# Reshaping a nanobody against a YlbF family regulator

The surface this nanobody covers on its target, a YlbF family regulator from an unclassified Limosilactobacillus, is mostly helical. Phenylalanines and methionines form a hydrophobic patch, accompanied by a glutamine-rich stretch and by a helix bearing acidic side chains.

Target sequence: MVVNIYDTANEMEEQMNKTQEFTALKKAFADMQADPDSMLLFTKFQSKQMELQKKQQTGQQPTQDEIKEMQDLAQQFSAKPLIKNLMEKEQAMDNMLQQLNEIITGPIRNLYNSVMPNPNQDKDQK

Starting nanobody: QVKLQESGGGLVQPGGSLRLSCASSVPLVGLYGMGWYRQAPGKQRELVAGIKLLSLTNYADSVKGRFTISRDDAKNTVFLQMNSLTTEDTAVYYCNAKQRELGEYVRYWGQGTQVTVSS

Folding the sequences together gives this model.
Amino acid sequence: MVVNIYDTANEMEEQMNKTQEFTALKKAFADMQADPDSMLLFTKFQSKQMELQKKQQTGQQPTQDEIKEMQDLAQQFSAKPLIKNLMEKEQAMDNMLQQLNEIITGPIRNLYNSVMPNPNQDKDQK
Amino acid sequence: QVKLQESGGGLVQPGGSLRLSCASSVPLVGLYGMGWYRQAPGKQRELVAGIKLLSLTNYADSVKGRFTISRDDAKNTVFLQMNSLTTEDTAVYYCNAKQRELGEYVRYWGQGTQVTVSS
């Protein structure tokens, strides 16, 4: 083996704890856990979401009452400031992970682009 | 497995409007979130707008005040209303859905719809 890419991946995991994105996410999660009303609603929402996902996996459809109950929970859940903040930090973290994936897959994408025509025509070369 | 189908793209003049639709094969309440991404030629794919739960939205700075994401649970569909379009908005627009699966986030992508802003 010329290079062990997993040594680099383990180093990236260690650095993850130091990123602004992960630090903010960790704090947002801790703040929610420290608020009993928000944590109770989070748990209730997660439990109902898992039930719906399980029904999907078994081919069952949710009833109209189940959908309305979930919508009601989601509205209560999204109205909590601590949960809104958590979801904003989750989005920031997701954006970072997406950018990392683009970087990691770049060599494969560049290799295939070198032997194939570019499917997009760049008219203004930006 | 979640399948996503975009529609509503096309050619529009600067200053014009378009409304994109993304139909989901599953009820939206079972998804962690949905969103719209775009990719212009030679650029990285970027988030345009996201919606989680019923109404928790977020937007890229470049589209705030011009674009609005919304959802219709009865139709299992998410929409992106795009107003005051400029040539900088020209891109392939992709619908995205996220679902949590055993400690991981699983992403589903539509095929994309072309939006072209030109005179």

Residues are numbered sequentially along each chain, without an antibody numbering scheme. At the start, the binder's CDR1 lies against target Gln56, Pro62 and Met70, CDR2 covers target Phe45, Ala74, Phe77 and Met87, and CDR3 reaches target Gln53, Asp94 and Gln98.

All structures and effects of sequence changes described here come from computational prediction, and none has been measured. Each variant is built on and compared with the parent sequence, meaning the best design up to that point.

## 1. Arg107→His

Judged against the parent sequence, the Arg107→His variant's predicted hold on the target is much firmer. In CDR3, the arginine forms a salt bridge with target Asp94 and rests against target Gln98, whereas histidine hydrogen-bonds to both. Binder Tyr105 also settles against target Glu90 and Gln91, although binder Lys98 loses its salt bridge to Asp94 and binder Asp73 its hydrogen bond to target Gln71. A compact hydrogen-bonding ring probably fits this polar spot better than a long, charged chain. His107 is carried forward.

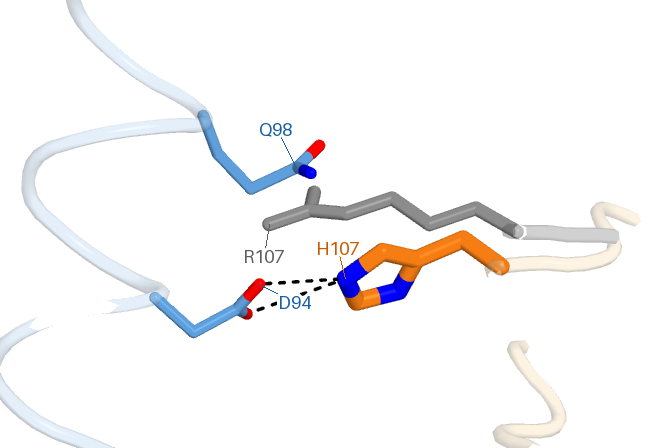
Arg107→His beside target Asp94 and Gln98, with the old side chain in gray, the new one in orange and target residues in blue. Here and below, any dashes link polar atoms that lie close in one sampled model; a bond that most other predictions lack is treated as absent in the text.

## 2. Leu31→Tyr

The Leu31→Tyr variant is predicted to keep about the same affinity. This CDR1 leucine only grazes target Gln49. Tyrosine leans on target Gln56 instead, and binder Arg100 gains a backbone hydrogen bond to target Gln53, but the added contacts bring no evident benefit. Leu31 stays.

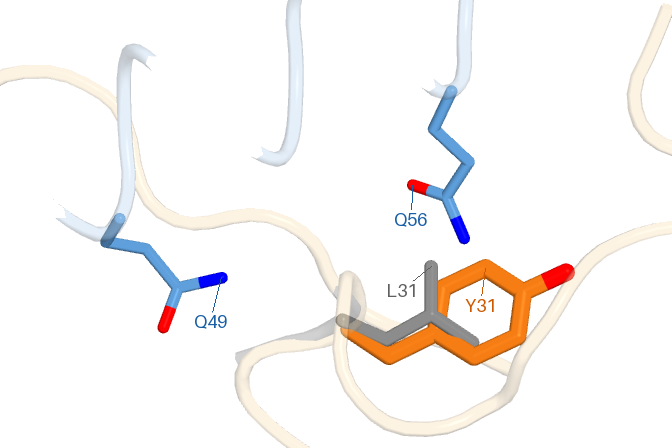
Leu31→Tyr with target Gln49 and Gln56.

## 3. Leu53→Trp and Arg100→Leu

The computed verdict on Leu53→Trp with Arg100→Leu is essentially unchanged binding. In CDR2, Leu53 sits among target Phe45, Ala74, Phe77, Ser78 and Met87. Tryptophan stays on that patch and, in a shifted pose, extends to target Phe42, Ile83, Leu86 and Glu90. In CDR3, leucine gives up Arg100's salt bridge to Glu90 and its contact with Phe42. A gain may be cancelling a loss, though the pair cannot establish that. Neither change is kept.

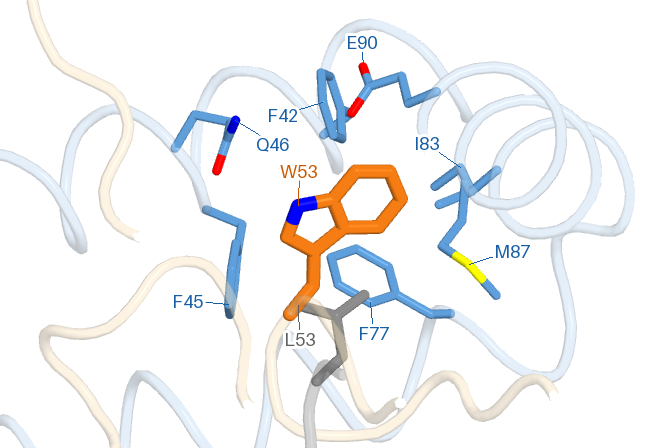
Leu53→Trp among target Phe42, Phe45, Phe77, Ile83, Met87 and Glu90.

## 4. Leu31→Lys, Leu53→Tyr and Arg100→Tyr

Modelled binding strength with Leu31→Lys, Leu53→Tyr and Arg100→Tyr seems far lower than for the parent sequence. The changes replace a CDR1 leucine near target Gln49, the CDR2 leucine on the hydrophobic patch, and the CDR3 arginine paired with target Glu90. The variant cannot be placed reliably on the target, so there are no new contacts to explain the drop. It is set aside.

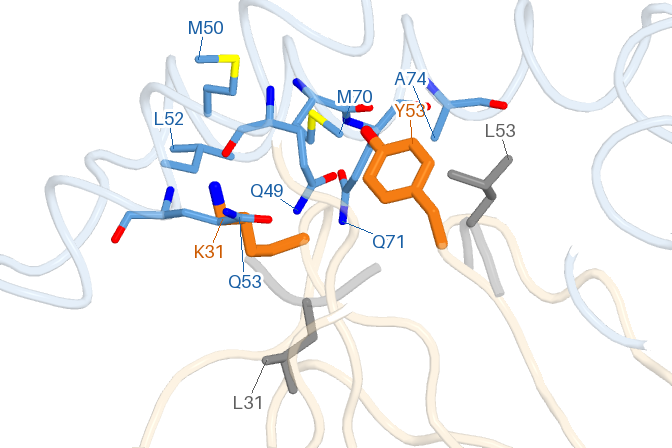
Leu53→Tyr and Leu31→Lys, laid onto the parent sequence's pose, with target Gln49, Leu52, Gln53, Met70 and Ala74.

## 5. Tyr32→Trp and Glu104→Leu

With Tyr32→Trp and Glu104→Leu, the expected hold on the target is firmer than the parent sequence's. In CDR1, Tyr32 touches target Met87, while the larger indole also reaches target Phe45 and Phe77. In CDR3, Glu104 has no stable partner, and leucine merely brushes target Leu97. Fuller coverage of the aromatic patch is a plausible explanation, but removing a negative charge from a loop that faces acidic residues could also help. Both changes are carried forward.

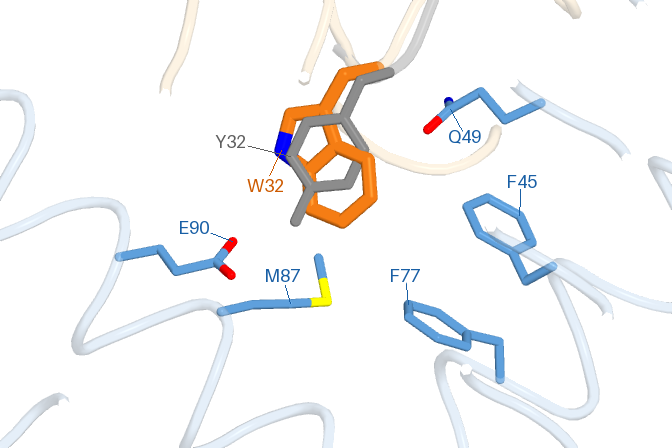
Tyr32→Trp with target Phe45, Gln49, Phe77, Met87 and Glu90.

## 6. Pro27→Ile and Arg100→Gln

The Pro27→Ile, Arg100→Gln variant loses predicted affinity. In CDR1, isoleucine keeps the proline's contact with target Pro62 and adds target Ile67, but loses the packing and backbone hydrogen bond at target Gln56. In CDR3, Arg100 touches target Phe42, hydrogen-bonds to target Gln46 and pairs with target Glu90; glutamine offers just a hydrogen bond to Glu90. The pose shifts, and either the lost charge or a more flexible CDR1 could be responsible. The parent sequence stands.

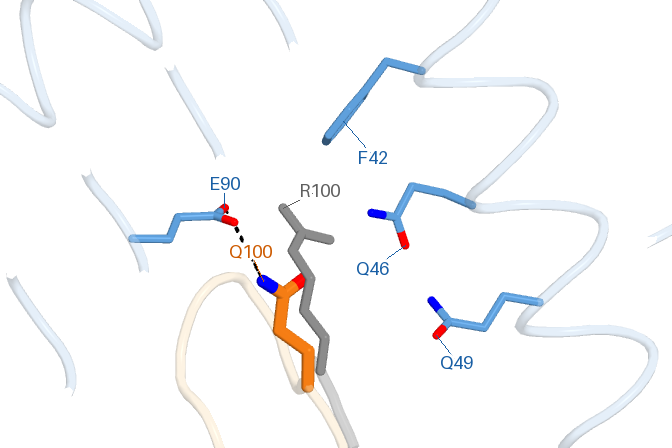
Arg100→Gln with target Phe42, Gln46, Gln49 and Glu90.

## 7. Val29→Phe, Gly30→Ser and Trp32→Tyr

The prediction for Val29→Phe, Gly30→Ser and Trp32→Tyr, all in CDR1, is reduced binding. Phenylalanine reaches only target Ile67, as valine does, and serine meets target Met70. As the pose moves, residue 32 of the binder leaves target Phe45, Phe77 and Met87 for a hydrogen bond to target Gln56. Losing the indole's cover of that patch is a likely cost, though it is not tested alone. None of the changes is kept.

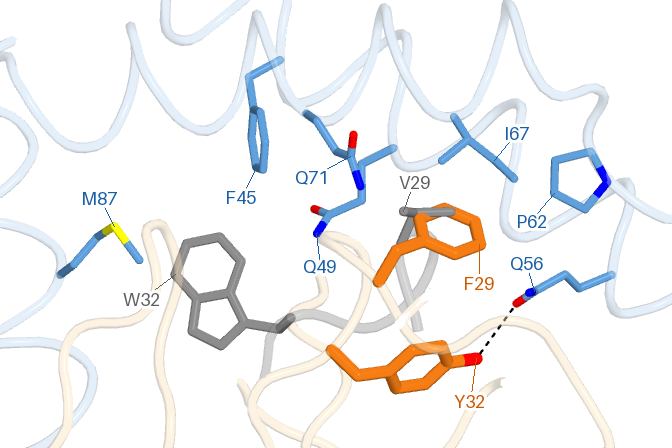
Trp32→Tyr and Val29→Phe with target Phe45, Gln56, Pro62, Ile67 and Met87.

## 8. Gly30→Tyr and Leu56→Ser

Computed binding strength with Gly30→Tyr and Leu56→Ser seems level with the parent sequence. Where the CDR1 glycine hardly engages the target, tyrosine lies against target Leu52, Lys55, Gln56 and Pro62 and hydrogen-bonds to the backbone of target Gln60. In CDR2, serine surrenders the leucine's contacts with target Ser78 and Met87, and the binder repositions. Packing gained by one loop may offset packing lost by the other. The parent sequence is retained.

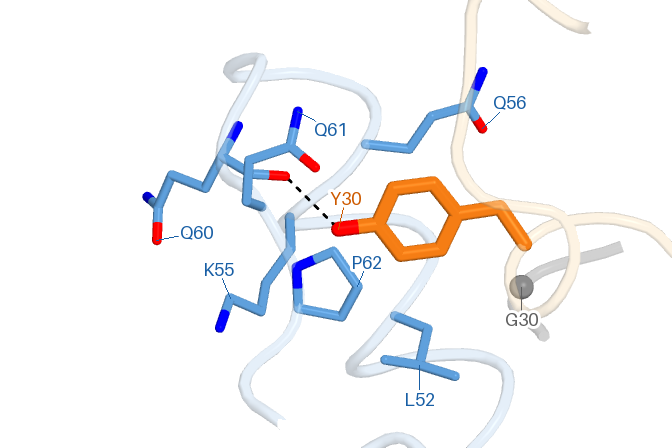
Gly30→Tyr with target Leu52, Lys55, Gln56, Gln60 and Pro62.

## 9. Val29→Ile, Leu53→Ala and Ser55→Val

Relative to the parent sequence, Val29→Ile, Leu53→Ala and Ser55→Val give a firmer predicted hold. In CDR1, valine touches only target Ile67, while isoleucine also reaches target Leu52, Pro62 and Met70. In CDR2, Ala53 still meets target Phe45 and Phe77 but no longer Ala74 or Met87, and Val55 covers Ala74 where serine had no lasting contact.

Elsewhere, binder Trp32 gains target Phe42, and the framework joins in, with Tyr37 hydrogen-bonding to target Gln98 and Leu47 touching target Gln91. Redistributing hydrophobic bulk may let the whole nanobody seat better. The credit belongs to the set, and all three changes are carried forward.

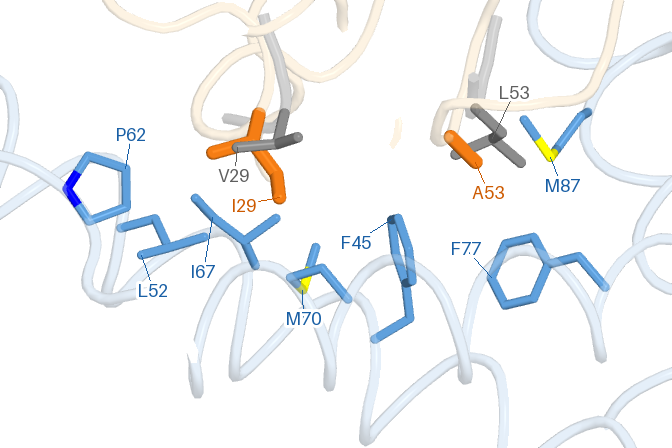
Val29→Ile and Leu53→Ala with target Phe45, Leu52, Pro62, Ile67, Met70 and Phe77.

## 10. Lys52→Phe, Leu54→Val and Gly103→Asn

The variant with Lys52→Phe, Leu54→Val and Gly103→Asn is expected to lose a great deal of affinity. In CDR2, Lys52 runs along target Met87 and hydrogen-bonds to target Gln91, while phenylalanine finds no steady partner. The shorter Val54 keeps target Phe45 and Ala74 but loses Met70 and Gln71. Position 103 in CDR3 is marginal before and after. The framework contacts from Tyr37 and Leu47 also vanish, suggesting that a looser CDR2 affects the wider interface. The variant is dropped.

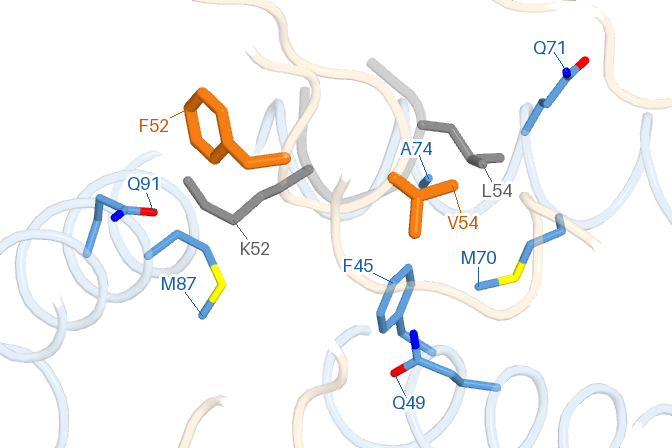
Leu54→Val and Lys52→Phe with target Phe45, Met70, Gln71, Ala74, Met87 and Gln91.

## 11. Ile29→His, Ala53→Tyr and His107→Ser

The modelled verdict on Ile29→His, Ala53→Tyr and His107→Ser is greatly reduced binding. Of the CDR1 isoleucine's nonpolar partners, the more polar histidine retains only target Ile67. In CDR3, serine loses target Asp94 and Gln98, presumably because it is too short. Tyr53 in CDR2 adds target Met87, but binder Lys52 loses that same contact. With all three loops altered, the cost cannot be apportioned. The parent sequence stays.

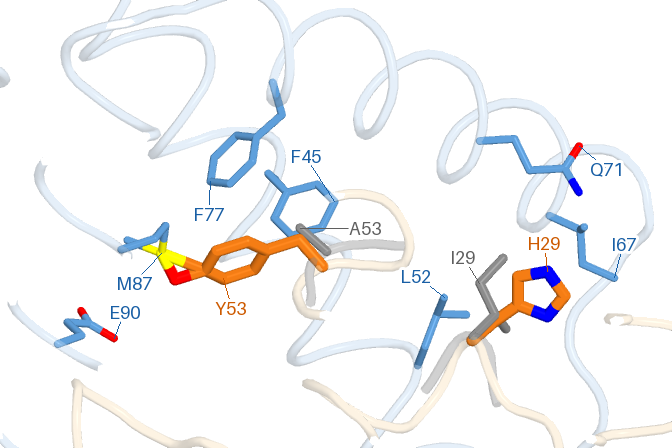
Ile29→His and Ala53→Tyr with target Phe45, Leu52, Ile67, Phe77 and Met87.

## 12. Ile29→Val, Lys52→Ile and Tyr105→Phe

Predicted binding strength with Ile29→Val, Lys52→Ile and Tyr105→Phe is lower than for the parent sequence. The CDR1 valine loses target Pro62, though its backbone gains a hydrogen bond to target Gln49. In CDR2, isoleucine touches target Met87 and Gln91 without the lysine's hydrogen bond. In CDR3, phenylalanine keeps target Glu90 and Asp94 but loses Gln91. Binder Trp32 also slips off target Phe42 and Phe45, so several modest losses may be adding up. These changes are left behind.

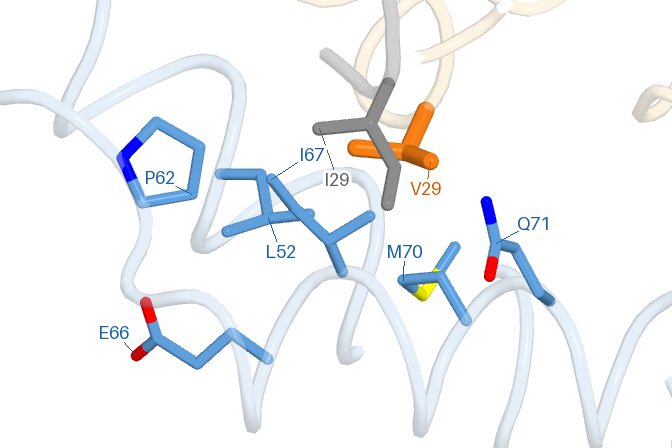
Ile29→Val with target Leu52, Pro62, Ile67 and Met70.

## 13. Leu54→Tyr, Asn58→Arg and Tyr105→Phe

With Leu54→Tyr, Asn58→Arg and Tyr105→Phe, the computed hold is looser than the parent sequence's. In CDR2, Tyr54 keeps target Met70, Gln71 and Ala74 but misses Phe45, and Arg58 loses even the asparagine's glancing contact with target Gln91. Phe105 in CDR3 again lacks Gln91, and framework Tyr37 and Leu47 disengage. The repetition hints that the Tyr105 hydroxyl helps position its ring, although both variants carry other changes. Nothing is carried forward.

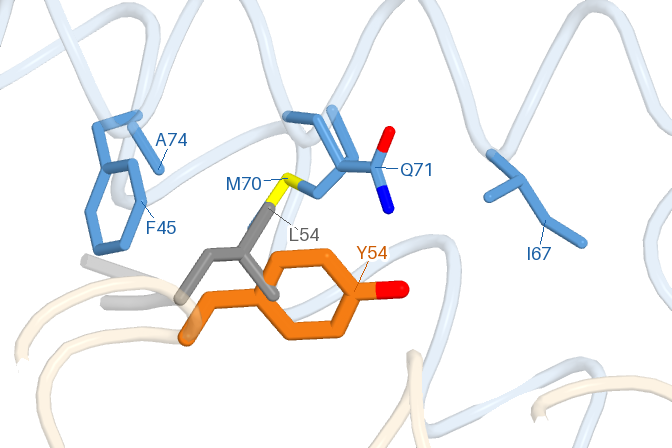
Leu54→Tyr with target Phe45, Ile67, Met70, Gln71 and Ala74.

## 14. Gln99→Leu and Gly103→Met

The Gln99→Leu, Gly103→Met variant suffers a large loss of predicted affinity. Both changes lie in CDR3. Leucine touches target Gln53 just as glutamine does, and methionine reaches the target's Phe29, whereas glycine only skims target Glu90. Binder Tyr105 trades packing against Glu90 for a hydrogen bond, and framework Arg45 gains a salt bridge to target Glu102. These contacts do not explain so large a drop. The parent sequence stands.

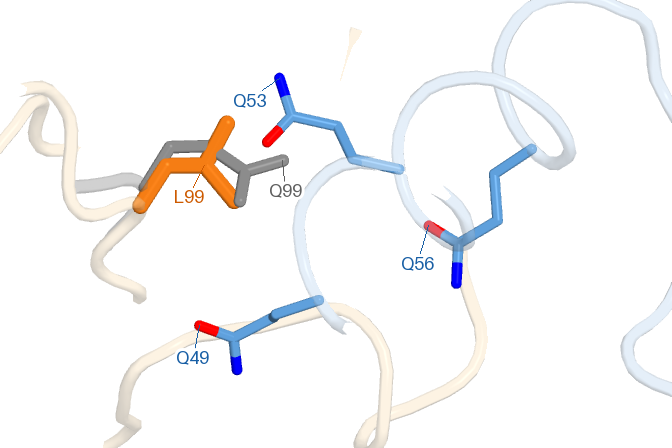
Gln99→Leu with target Gln49, Gln53 and Gln56.

## 15. Val26→Ser, Gly30→Gln and Tyr105→His

For Val26→Ser, Gly30→Gln and Tyr105→His, the computed verdict is reduced binding. In CDR1, serine keeps little of the valine's contact with target Gln56. Gln30 lies against target Gln53 and Gln56, and its backbone hydrogen bond moves from target Gln49 to Gln53. In CDR3, His105 keeps target Glu90 and Asp94 but, like phenylalanine, loses Gln91. Framework Tyr37 and Leu47 let go and binder Trp32 leaves target Phe42, which suggests poorer overall seating. The variant is set aside.

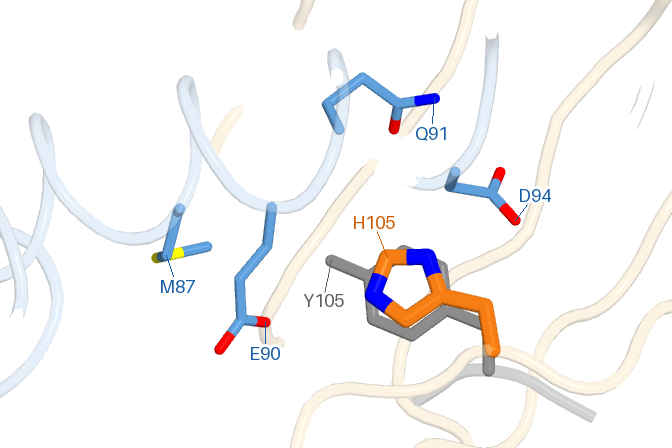
Tyr105→His with target Met87, Glu90, Gln91 and Asp94.

## 16. Val55→Ile

Modelled binding strength for Val55→Ile seems level with the parent sequence. The longer CDR2 side chain keeps target Ala74 and adds target Gln75. Valine apparently supplies the useful nonpolar contact already, and it stays.

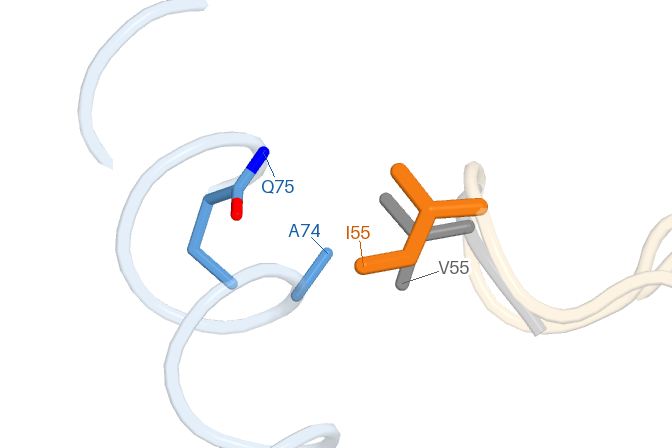
Val55→Ile with target Ala74 and Gln75.

## 17. Trp32→Thr and Arg100→Tyr

Judged against the parent sequence, Trp32→Thr with Arg100→Tyr gives a far looser predicted hold. In CDR1, the indole spans target Phe42, Phe45, Gln49 and Met87, while threonine only hydrogen-bonds to target Gln53. In CDR3, tyrosine touches target Gln46 and hydrogen-bonds to target Glu90, but lacks the arginine's salt bridge, its hydrogen bonding to Gln46 and its contact with Phe42. Uncovering the aromatic patch while weakening the polar contacts beside it probably accounts for the loss. Neither change is kept.

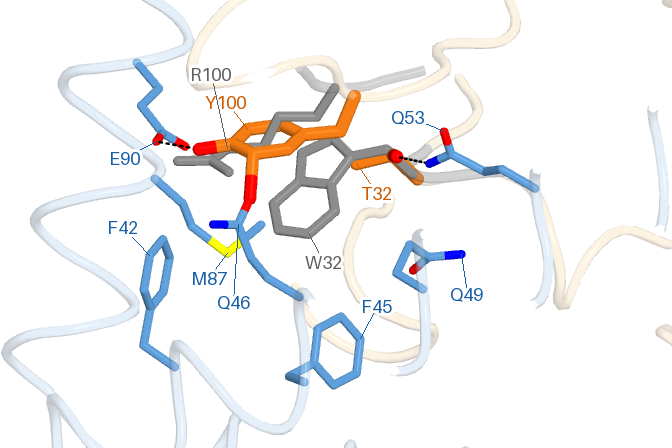
Arg100→Tyr and Trp32→Thr with target Phe42, Phe45, Gln46, Gln53, Met87 and Glu90.

## The resulting design

The best design is variant 9, which differs from the start by Val29→Ile, Tyr32→Trp, Leu53→Ala, Ser55→Val, Glu104→Leu and Arg107→His. Its interface is modelled with confidence, and it is predicted to bind far better than the starting nanobody.

Final sequence: QVKLQESGGGLVQPGGSLRLSCASSVPLIGLWGMGWYRQAPGKQRELVAGIKALVLTNYADSVKGRFTISRDDAKNTVFLQMNSLTTEDTAVYYCNAKQRELGLYVHYWGQGTQVTVSS

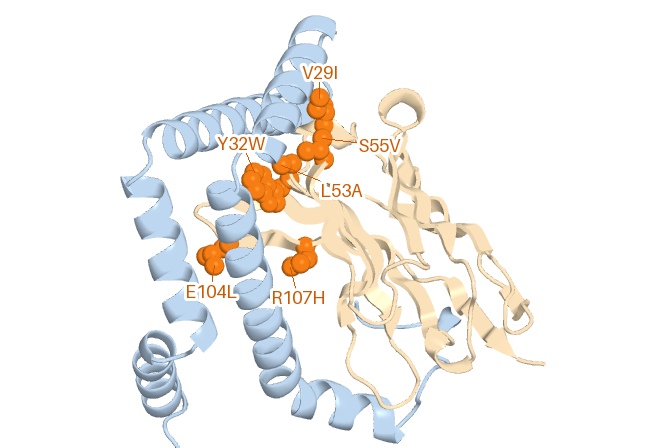
The final complex, with the target in pale blue, the binder in pale orange and side chains that differ from the start as orange spheres.

## What this target wants from a binder

The predictions favor well-fitted hydrophobic cover. That means a large aromatic at binder position 32, over target Phe42, Phe45 and Met87; isoleucine at 29, among target Leu52, Pro62, Ile67 and Met70; and leucine at 54, bridging target Phe45 and Met70. In this setting alanine suffices at binder position 53, and either valine or isoleucine serves at 55.

Around that core they favor specific polar partners: binder His107 for target Asp94 and Gln98, binder Arg100 for target Gln46 and Glu90, and binder Lys52 and Tyr105 for target Gln91. Only the benefit of His107 is isolated by a single change. The other preferences are inferred from combinations, and Arg100 can be replaced without net cost when Leu100 accompanies Trp53.

The predictions disfavor combinations that shrink binder Trp32, put tyrosine at 53 or 100, replace Lys52, Leu54 or Tyr105, or add a side chain at Gly103. Extra contact with the target around Gln56 or Gln75 brings no predicted gain in the variants that make it.